Reading the interface of a minibinder against a bacterial heme oxygenase-like protein

The target, a bacterial heme oxygenase-like protein: MPELDLEPIRELQAELDQHPLYTALRDITDLRLFMAHHVYPVWDFISLIKYLQDEVAPTRVPWLPGGDPAVRHFINQLVLEEESDAIPDAGGEIQYASHFEGYLAAMEEIDADAERPRRFLTQVAEQGVDAALYSDLVPLPARCFCETTFGFIRAGKPHMAAAALAFGREQAIPSMFRRLLAAAAIDAKRAPRFHQYLERHIHLDEDFHGPLSLRLLAALCDADAERIGEAEAAAEEAICARLRLWDGVLEAIEAAR

The starting binder, 63 residues long: MSKKKKKYEEFRKFWRKHAELTNHELFFLYKKSGDKSFEETLEENWEIIEEEREKVKKLLKKQ

Here is the predicted structure of the unmutated complex.
Amino acid sequence: MPELDLEPIRELQAELDQHPLYTALRDITDLRLFMAHHVYPVWDFISLIKYLQDEVAPTRVPWLPGGDPAVRHFINQLVLEEESDAIPDAGGEIQYASHFEGYLAAMEEIDADAERPRRFLTQVAEQGVDAALYSDLVPLPARCFCETTFGFIRAGKPHMAAAALAFGREQAIPSMFRRLLAAAAIDAKRAPRFHQYLERHIHLDEDFHGPLSLRLLAALCDADAERIGEAEAAAEEAICARLRLWDGVLEAIEAAR
Amino acid sequence: MSKKKKKYEEFRKFWRKHAELTNHELFFLYKKSGDKSFEETLEENWEIIEEEREKVKKLLKKQ
Repeated sequence: MPELDLEPIRELQAELDQHPLYTALRDITDLRLFMAHHVYPVWDFISLIKYLQDEVAPTRVPWLPGGDPAVRHFINQLVLEEESDAIPDAGGEIQYASHFEGYLAAMEEIDADAERPRRFLTQVAEQGVDAALYSDLVPLPARCFCETTFGFIRAGKPHMAAAALAFGREQAIPSMFRRLLAAAAIDAKRAPRFHQYLERHIHLDEDFHGPLSLRLLAALCDADAERIGEAEAAAEEAICARLRLWDGVLEAIEAAR
Repeated sequence: MSKKKKKYEEFRKFWRKHAELTNHELFFLYKKSGDKSFEETLEENWEIIEEEREKVKKLLKKQ
């Protein structure tokens, strides 16, 4: 029975883990530029997981049990965390916010431009995602990344979106965010909300998301060789999309100096 | 270094030169390239890319 060829995927993930962007983030100005690009992948992630939720744990009525309950649990928990996480405020009181809303608050804390992403969301609501992504509001590297995310959704092949989730997001995030935390620009005293954002994602992803994301992918591939090949390509494309985004952020940081 | 790993290294050099290409376009070229360079593959397939871009432009104008 054919299985995913993991070697090219692991090679790309290793390149992402060692991207020169992480050592290039030296000060608060660099961090503002990073966040001005990264906010759009933070936003598009919930569309990716909501698409998958509709496939394996749909909200349609009448409700009928279907598929693997562990997969339903995983996707529902992931959506709950991304859309309405429990976040302590300055006084330690629990507030609920999406990870995107938390990201905007982190941008505001360090005087990054959180208004531009808000205007982007207004344009998405009024004119659709394609018009908004092609506007002057979105930097080119971020547009290219989000086009890839919505390309997986539009393909209508859930195993491709699941591969992007498993290999391009879930497996990559803990190492990637640890590298960001080690960067000189990111200091818990100067950017406490962004520091907390990174720590929360490392914590959420450590124990169960990797294996469960692979279980979701396996269920959607259904041991079908064509789906497995499509999943491999989608995984590689998703990791390449992040590598290229990081290239673009690095270029922006270097150009501003 | 494997043949596939060398291909990815050339692909990375290529995408860095071509910030104007979407990731979908890049991966289309990656799959299409065979033994040819990515620059040759882009040149040979530019009309396909251009046609798809015109479809997107028409879609955006209707909004």

The site is mostly helical. The binder's first helix sets Trp15 against target Cys240, Leu243 and Arg244, and offers arginines to target Glu15 and Asp247. The following loop and second helix gather around target Arg244, while the third helix reaches target Tyr134.

All structures here are computed, and every effect on binding is a judgment from a predicted interface, not a measurement. Each trial is compared with the baseline, the best design so far.

True or false: Phe27His+Gln63Tyr would cost the binder some of its binding. False; predicted binding is about the same, and the baseline stays. Binder Phe27, in the second helix, rests against target Ala233, Glu236 and Glu237, whereas histidine meets Glu237 and Cys240. At the binder's tip, Gln63 only grazes the target and tyrosine finds no lasting partner. One flat ring may be able to stand in for another at position 27.

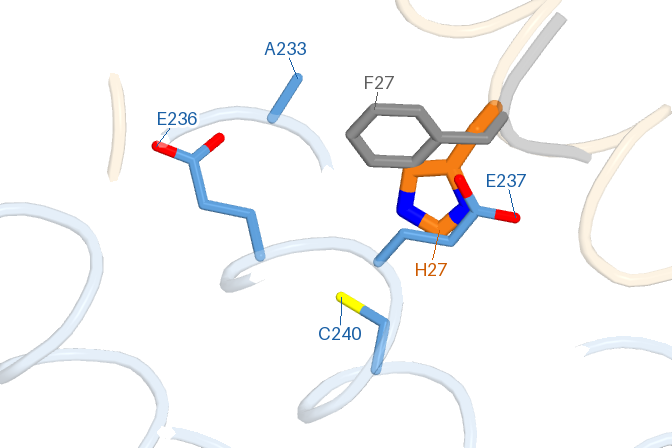
Phe27His beside target Ala233, Glu236, Glu237 and Cys240, with the old side chain gray, the new one orange and target residues blue. Throughout, dashed lines are the polar contacts of just the one model drawn; the description keeps to bonds found in a majority of the models.

Does the Arg12Gln+Trp15Thr variant bind less or more avidly than the baseline? Far less avidly, by prediction. Binder Arg12 forms salt bridges with target Glu15 and Asp247, while Trp15 covers target Cys240, Leu243 and Arg244 and hydrogen-bonds to Asp247. The variant cannot be placed reliably. Losing the charge, the broad ring or both could be responsible.

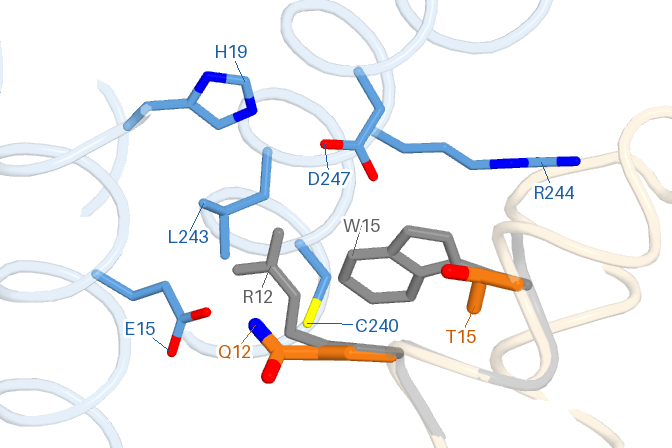
Arg12Gln+Trp15Thr with target Glu15, Cys240, Leu243, Arg244 and Asp247.

Is Lys5Arg+Phe27Arg worth synthesizing if the goal is tighter binding? No, it is predicted to bind worse, and its position on the target is uncertain. Binder Lys5 merely brushes target Glu11, so suspicion falls on Phe27. Arginine looks attractive beside target Glu236 and Glu237, but their carbon stems may be better served by a ring.

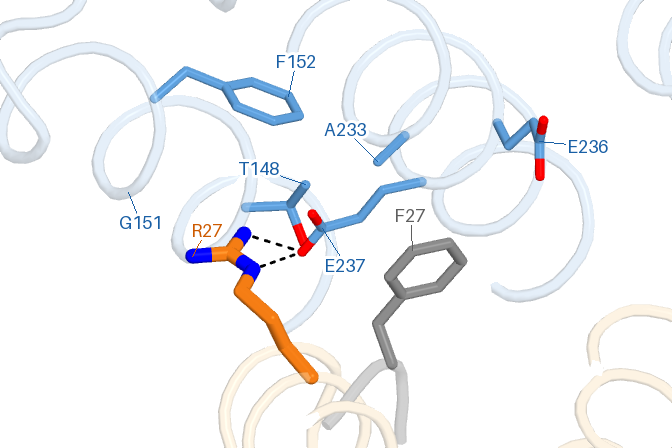
Phe27Arg near target Ala233, Glu236 and Glu237.

Would Trp15Val+Asn23Trp be preferred over the baseline for engaging the target? No, the baseline is expected to bind far better. Binder Asn23, in the second helix, hydrogen-bonds to target Thr148, Arg244 and the backbone of Cys144. Tryptophan is probably too bulky for that niche, and valine too small to replace binder Trp15. No dependable complex emerges to separate the effects.

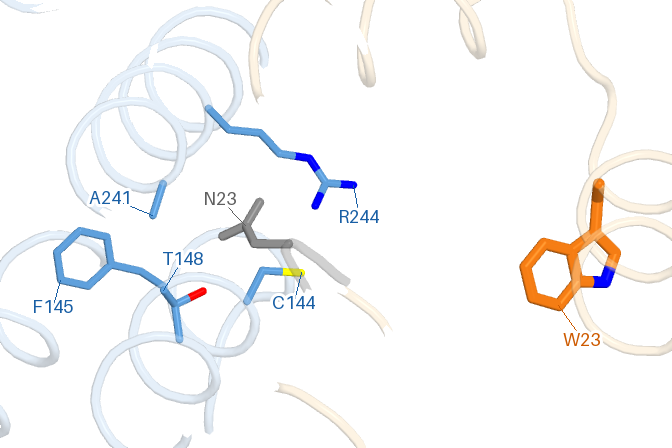
Asn23Trp among target Cys144, Thr148, Ala241 and Arg244.

Suppose Asn23Asp+Phe27Leu were introduced. What would happen to binding? It is predicted to weaken greatly, leaving no clear binding geometry. Aspartate has the shape of binder Asn23 but lacks its hydrogen-bond donor, which the backbone of target Cys144 probably needs. Leucine also removes the binder's ring at 27, so either edit may contribute.

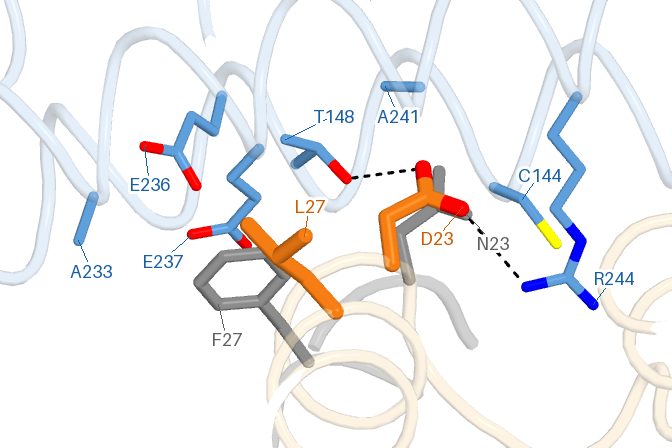
Asn23Asp+Phe27Leu with target Cys144, Thr148, Glu236, Glu237 and Arg244.

Would Lys4Arg+Ala19Pro tighten or loosen the grip on the target? Tighten it, the prediction says, and both edits enter the baseline. In the first helix, binder Lys4 touches target Pro8; arginine keeps that contact and adds salt bridges to target Glu7 and Glu11. In the binder's loop, Ala19 makes a backbone hydrogen bond to target Arg244, whereas proline here only skims Leu140 and Arg244. The new bridges, or a stiffer loop, may explain the gain.

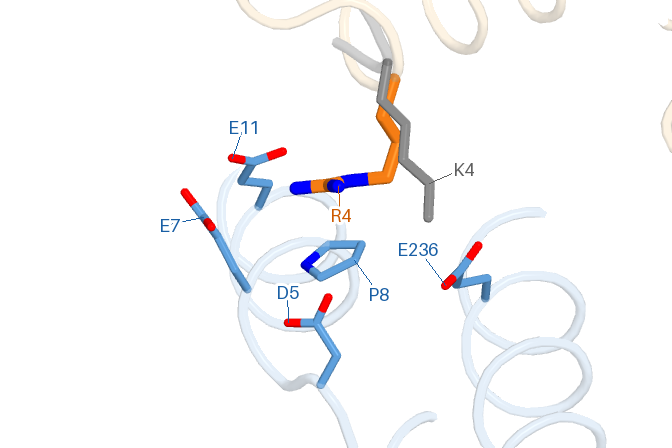
Lys4Arg beside target Glu7, Pro8 and Glu11.

True or false: Leu26Lys+Gln63Arg would cost the binder some binding. True, and the computed loss is large, with no trustworthy placement. Binder Leu26, in the second helix, leans on target Arg244, so lysine would put one positive charge beside another. That seems a likelier cause than replacing binder Gln63, which hardly meets target Gln127.

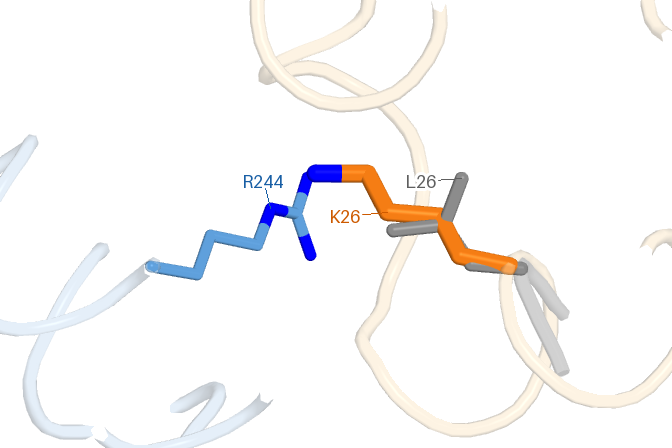
Leu26Lys next to target Arg244.

Would Leu21Glu+Leu26Gln bind less or more avidly than the baseline? Much less avidly, as modelled. Binder Leu21 holds target Arg244 through its backbone, and Leu26 through its side chain. Although glutamate might seem a natural partner for arginine, the variant finds no convincing fit. The two leucines may provide a nonpolar shelter for the hydrogen bonds there.

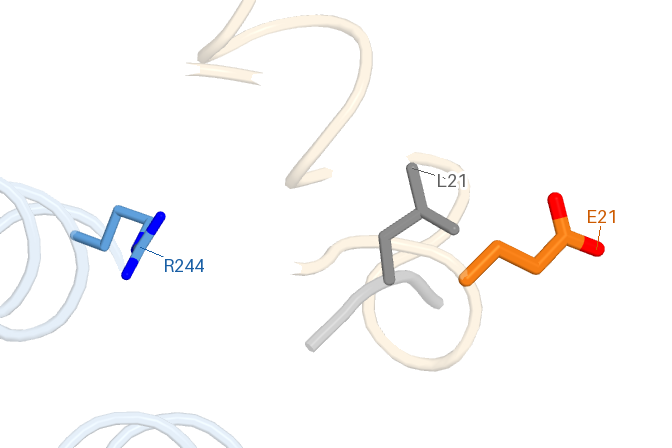
Leu21Glu with target Arg244.

Is Trp15Glu+His24Thr worth making for tighter binding? No, its predicted binding is far worse and its arrangement unresolved. Binder His24 has only a glancing contact with target Glu237. Replacing binder Trp15 probably matters more, since glutamate removes a large packing surface and brings a negative charge toward target Asp247.

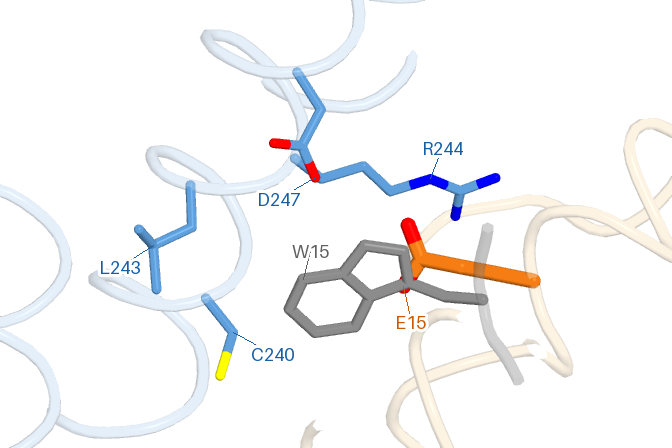
Trp15Glu facing target Cys240, Leu243, Arg244 and Asp247.

Would Phe27Arg+Gln63Asn be preferred over the baseline? No, the prediction strongly favors the baseline. Binder Phe27 lies against target Glu237, Gln63 is peripheral, and the variant has no assured docking position. Arginine at 27 has now fared poorly with two different companion edits, which suggests that it is the problem.

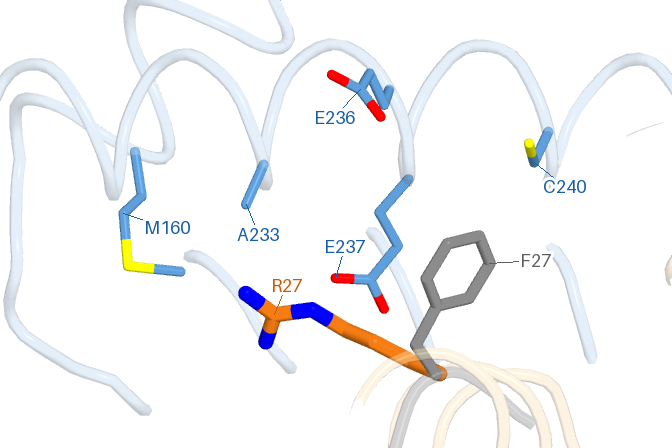
Phe27Arg with target Ala233, Glu236, Glu237 and Cys240.

Suppose the binder carried Leu26Ser+Phe27Arg. How would binding respond? It is expected to fall sharply. These neighbors ordinarily present a nonpolar face to target Arg244 and Glu237. A short polar side chain and a long charged one would plausibly dismantle that face, though the modelled complex is too uncertain to show new contacts.

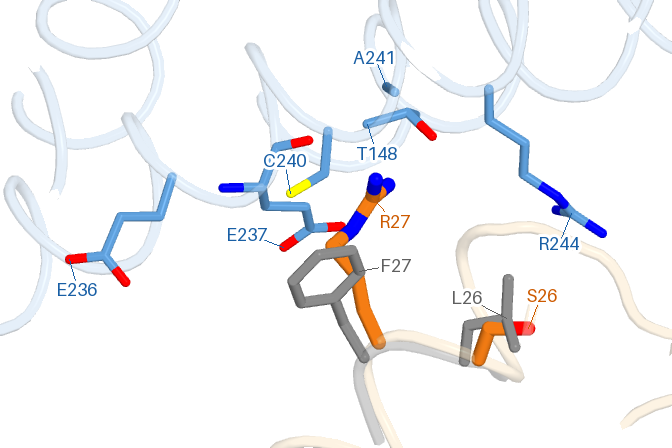
Leu26Ser+Phe27Arg near target Glu237, Cys240, Ala241 and Arg244.

Would Arg4Pro+Leu21Phe tighten or loosen the grip? The modelled grip tightens, and this becomes the baseline. Binder Pro4 touches target Glu11 but gives up arginine's salt bridges, while Phe21 keeps the backbone bond to target Arg244. Elsewhere, binder Tyr8 gains packing against target Glu15 and Leu243, binder Arg12 loses its bridge to that glutamate, and binder Glu9 comes close to it. These mixed changes do not readily explain the gain.

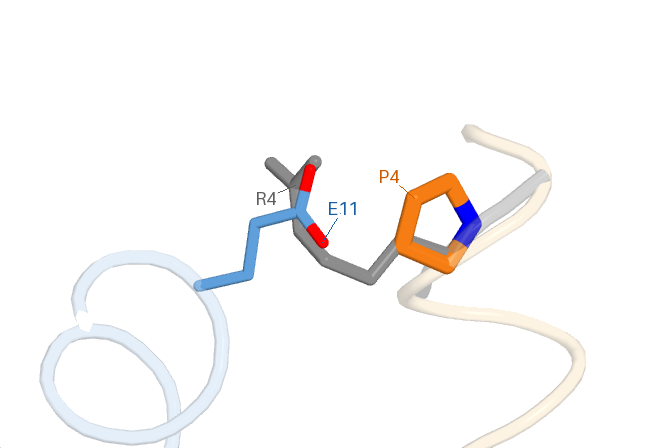
Arg4Pro beside target Glu11.

True or false: Glu9Lys+Asn23Ser would sacrifice some binding. True; predicted binding drops a long way. Lysine at binder position 9 removes a like-charge encounter with target Glu15 but gains no steady partner. Binder Ser23 still bonds to target Arg244, yet loses asparagine's bonds to Cys144 and Thr148 and its packing against Ala241. That loss probably outweighs both the charge relief and a new hydrogen bond from binder His24 to target Glu237.

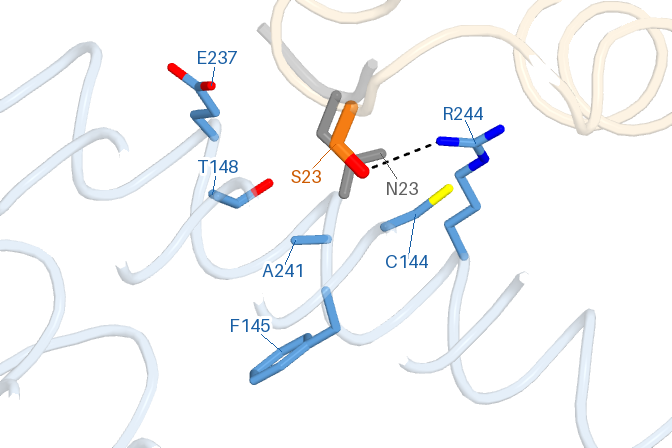
Asn23Ser among target Cys144, Thr148, Ala241 and Arg244.

Does Pro4Arg+Leu60Ile bind less or more avidly than the baseline? More avidly, by computation, and both edits are kept. Binder Arg4 regains its bridges to target Glu7 and Glu11, and binder Arg12 its bridge to target Glu15, although Tyr8 gives up its added packing. In the third helix, Leu60 touches target Tyr134, while isoleucine also reaches Asp130 and Ala131. Charge pairing and broader packing may both help.

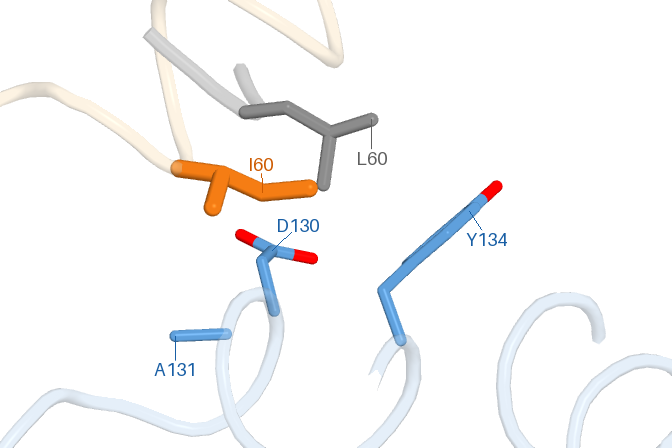
Leu60Ile against target Asp130, Ala131 and Tyr134.

If tighter binding is the goal, is Lys5Ser+Phe27Ile worth synthesizing? No, it is expected to bind worse. Serine loses binder Lys5's faint contact with target Glu11. Binder Ile27 still meets target Glu236 and Glu237 but exchanges Ala233 for Cys240, and among other shifts binder Arg12 loses its bridge to target Glu15. A branched side chain may fit here less well than a ring, though the pair does not isolate this.

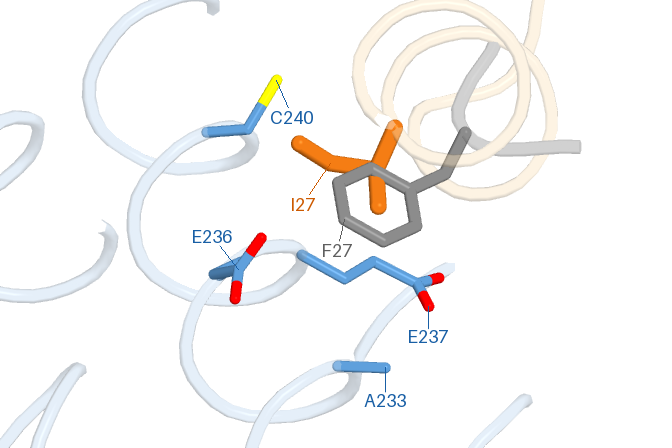
Phe27Ile with target Ala233, Glu236, Glu237 and Cys240.

Would Tyr8Phe+Phe11Tyr be preferred for engaging the target? Yes, it is predicted to bind better, and both edits are carried forward. Binder Tyr8 touches target Leu12 and hydrogen-bonds to Glu236; phenylalanine gives up that bond and nestles against target Leu12, Glu15 and Leu243. Binder Phe11 has no regular contact, while tyrosine grazes target Cys240. Binder Lys5 also gains a bridge to target Glu15, although binder Glu9 again approaches that acid. Better seating of the first helix is a plausible reason, with neither edit credited alone.

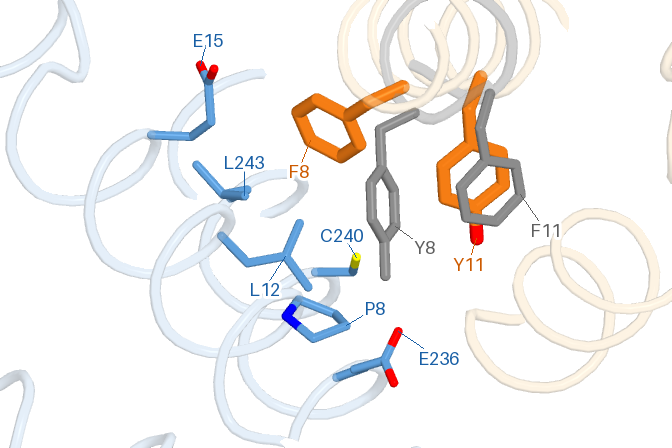
Tyr8Phe+Phe11Tyr near target Leu12, Glu15, Glu236, Cys240 and Leu243.

The best design overall carries Lys4Arg+Tyr8Phe+Phe11Tyr+Ala19Pro+Leu21Phe+Leu60Ile. Its interface is modelled with confidence, and it is predicted to bind far better than the start.

Its sequence: MSKRKKKFEEYRKFWRKHPEFTNHELFFLYKKSGDKSFEETLEENWEIIEEEREKVKKLIKKQ

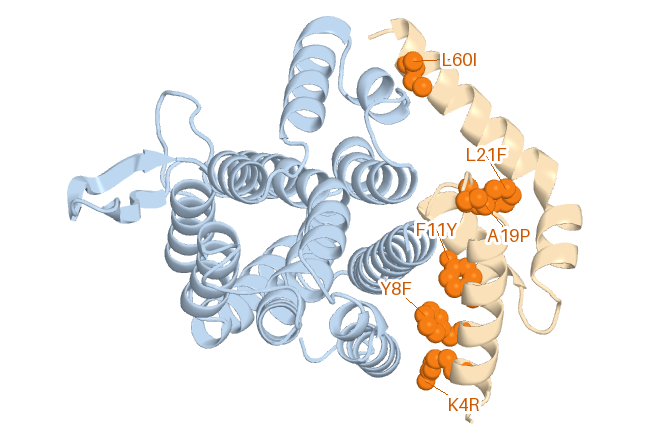
The whole final complex, with the target pale blue, the binder pale orange and side chains that differ from the start as orange spheres.

The predictions favor a binder that surrounds target Arg244 with a broad tryptophan at 15, an asparagine at 23 that can donate and accept hydrogen bonds, a nonpolar leucine at 26, and backbone bonds from loop positions 18, 19 and 21. Position 27 appears to want a flat ring. Around this core, binder arginines at 4, 12 and 16 pair with the target's acids, while Phe8 and Ile60 supply nonpolar packing. Binder Tyr11, Pro19 and Phe21 accompany gains, but like every edit here they are tested only in pairs.

The predictions argue against shrinking or charging binder position 15, replacing Asn23 even with a similar residue, making 21 and 26 polar, or putting arginine at 27. A charged target residue does not always call for an opposite charge, because the binder may be packing against its carbon stem.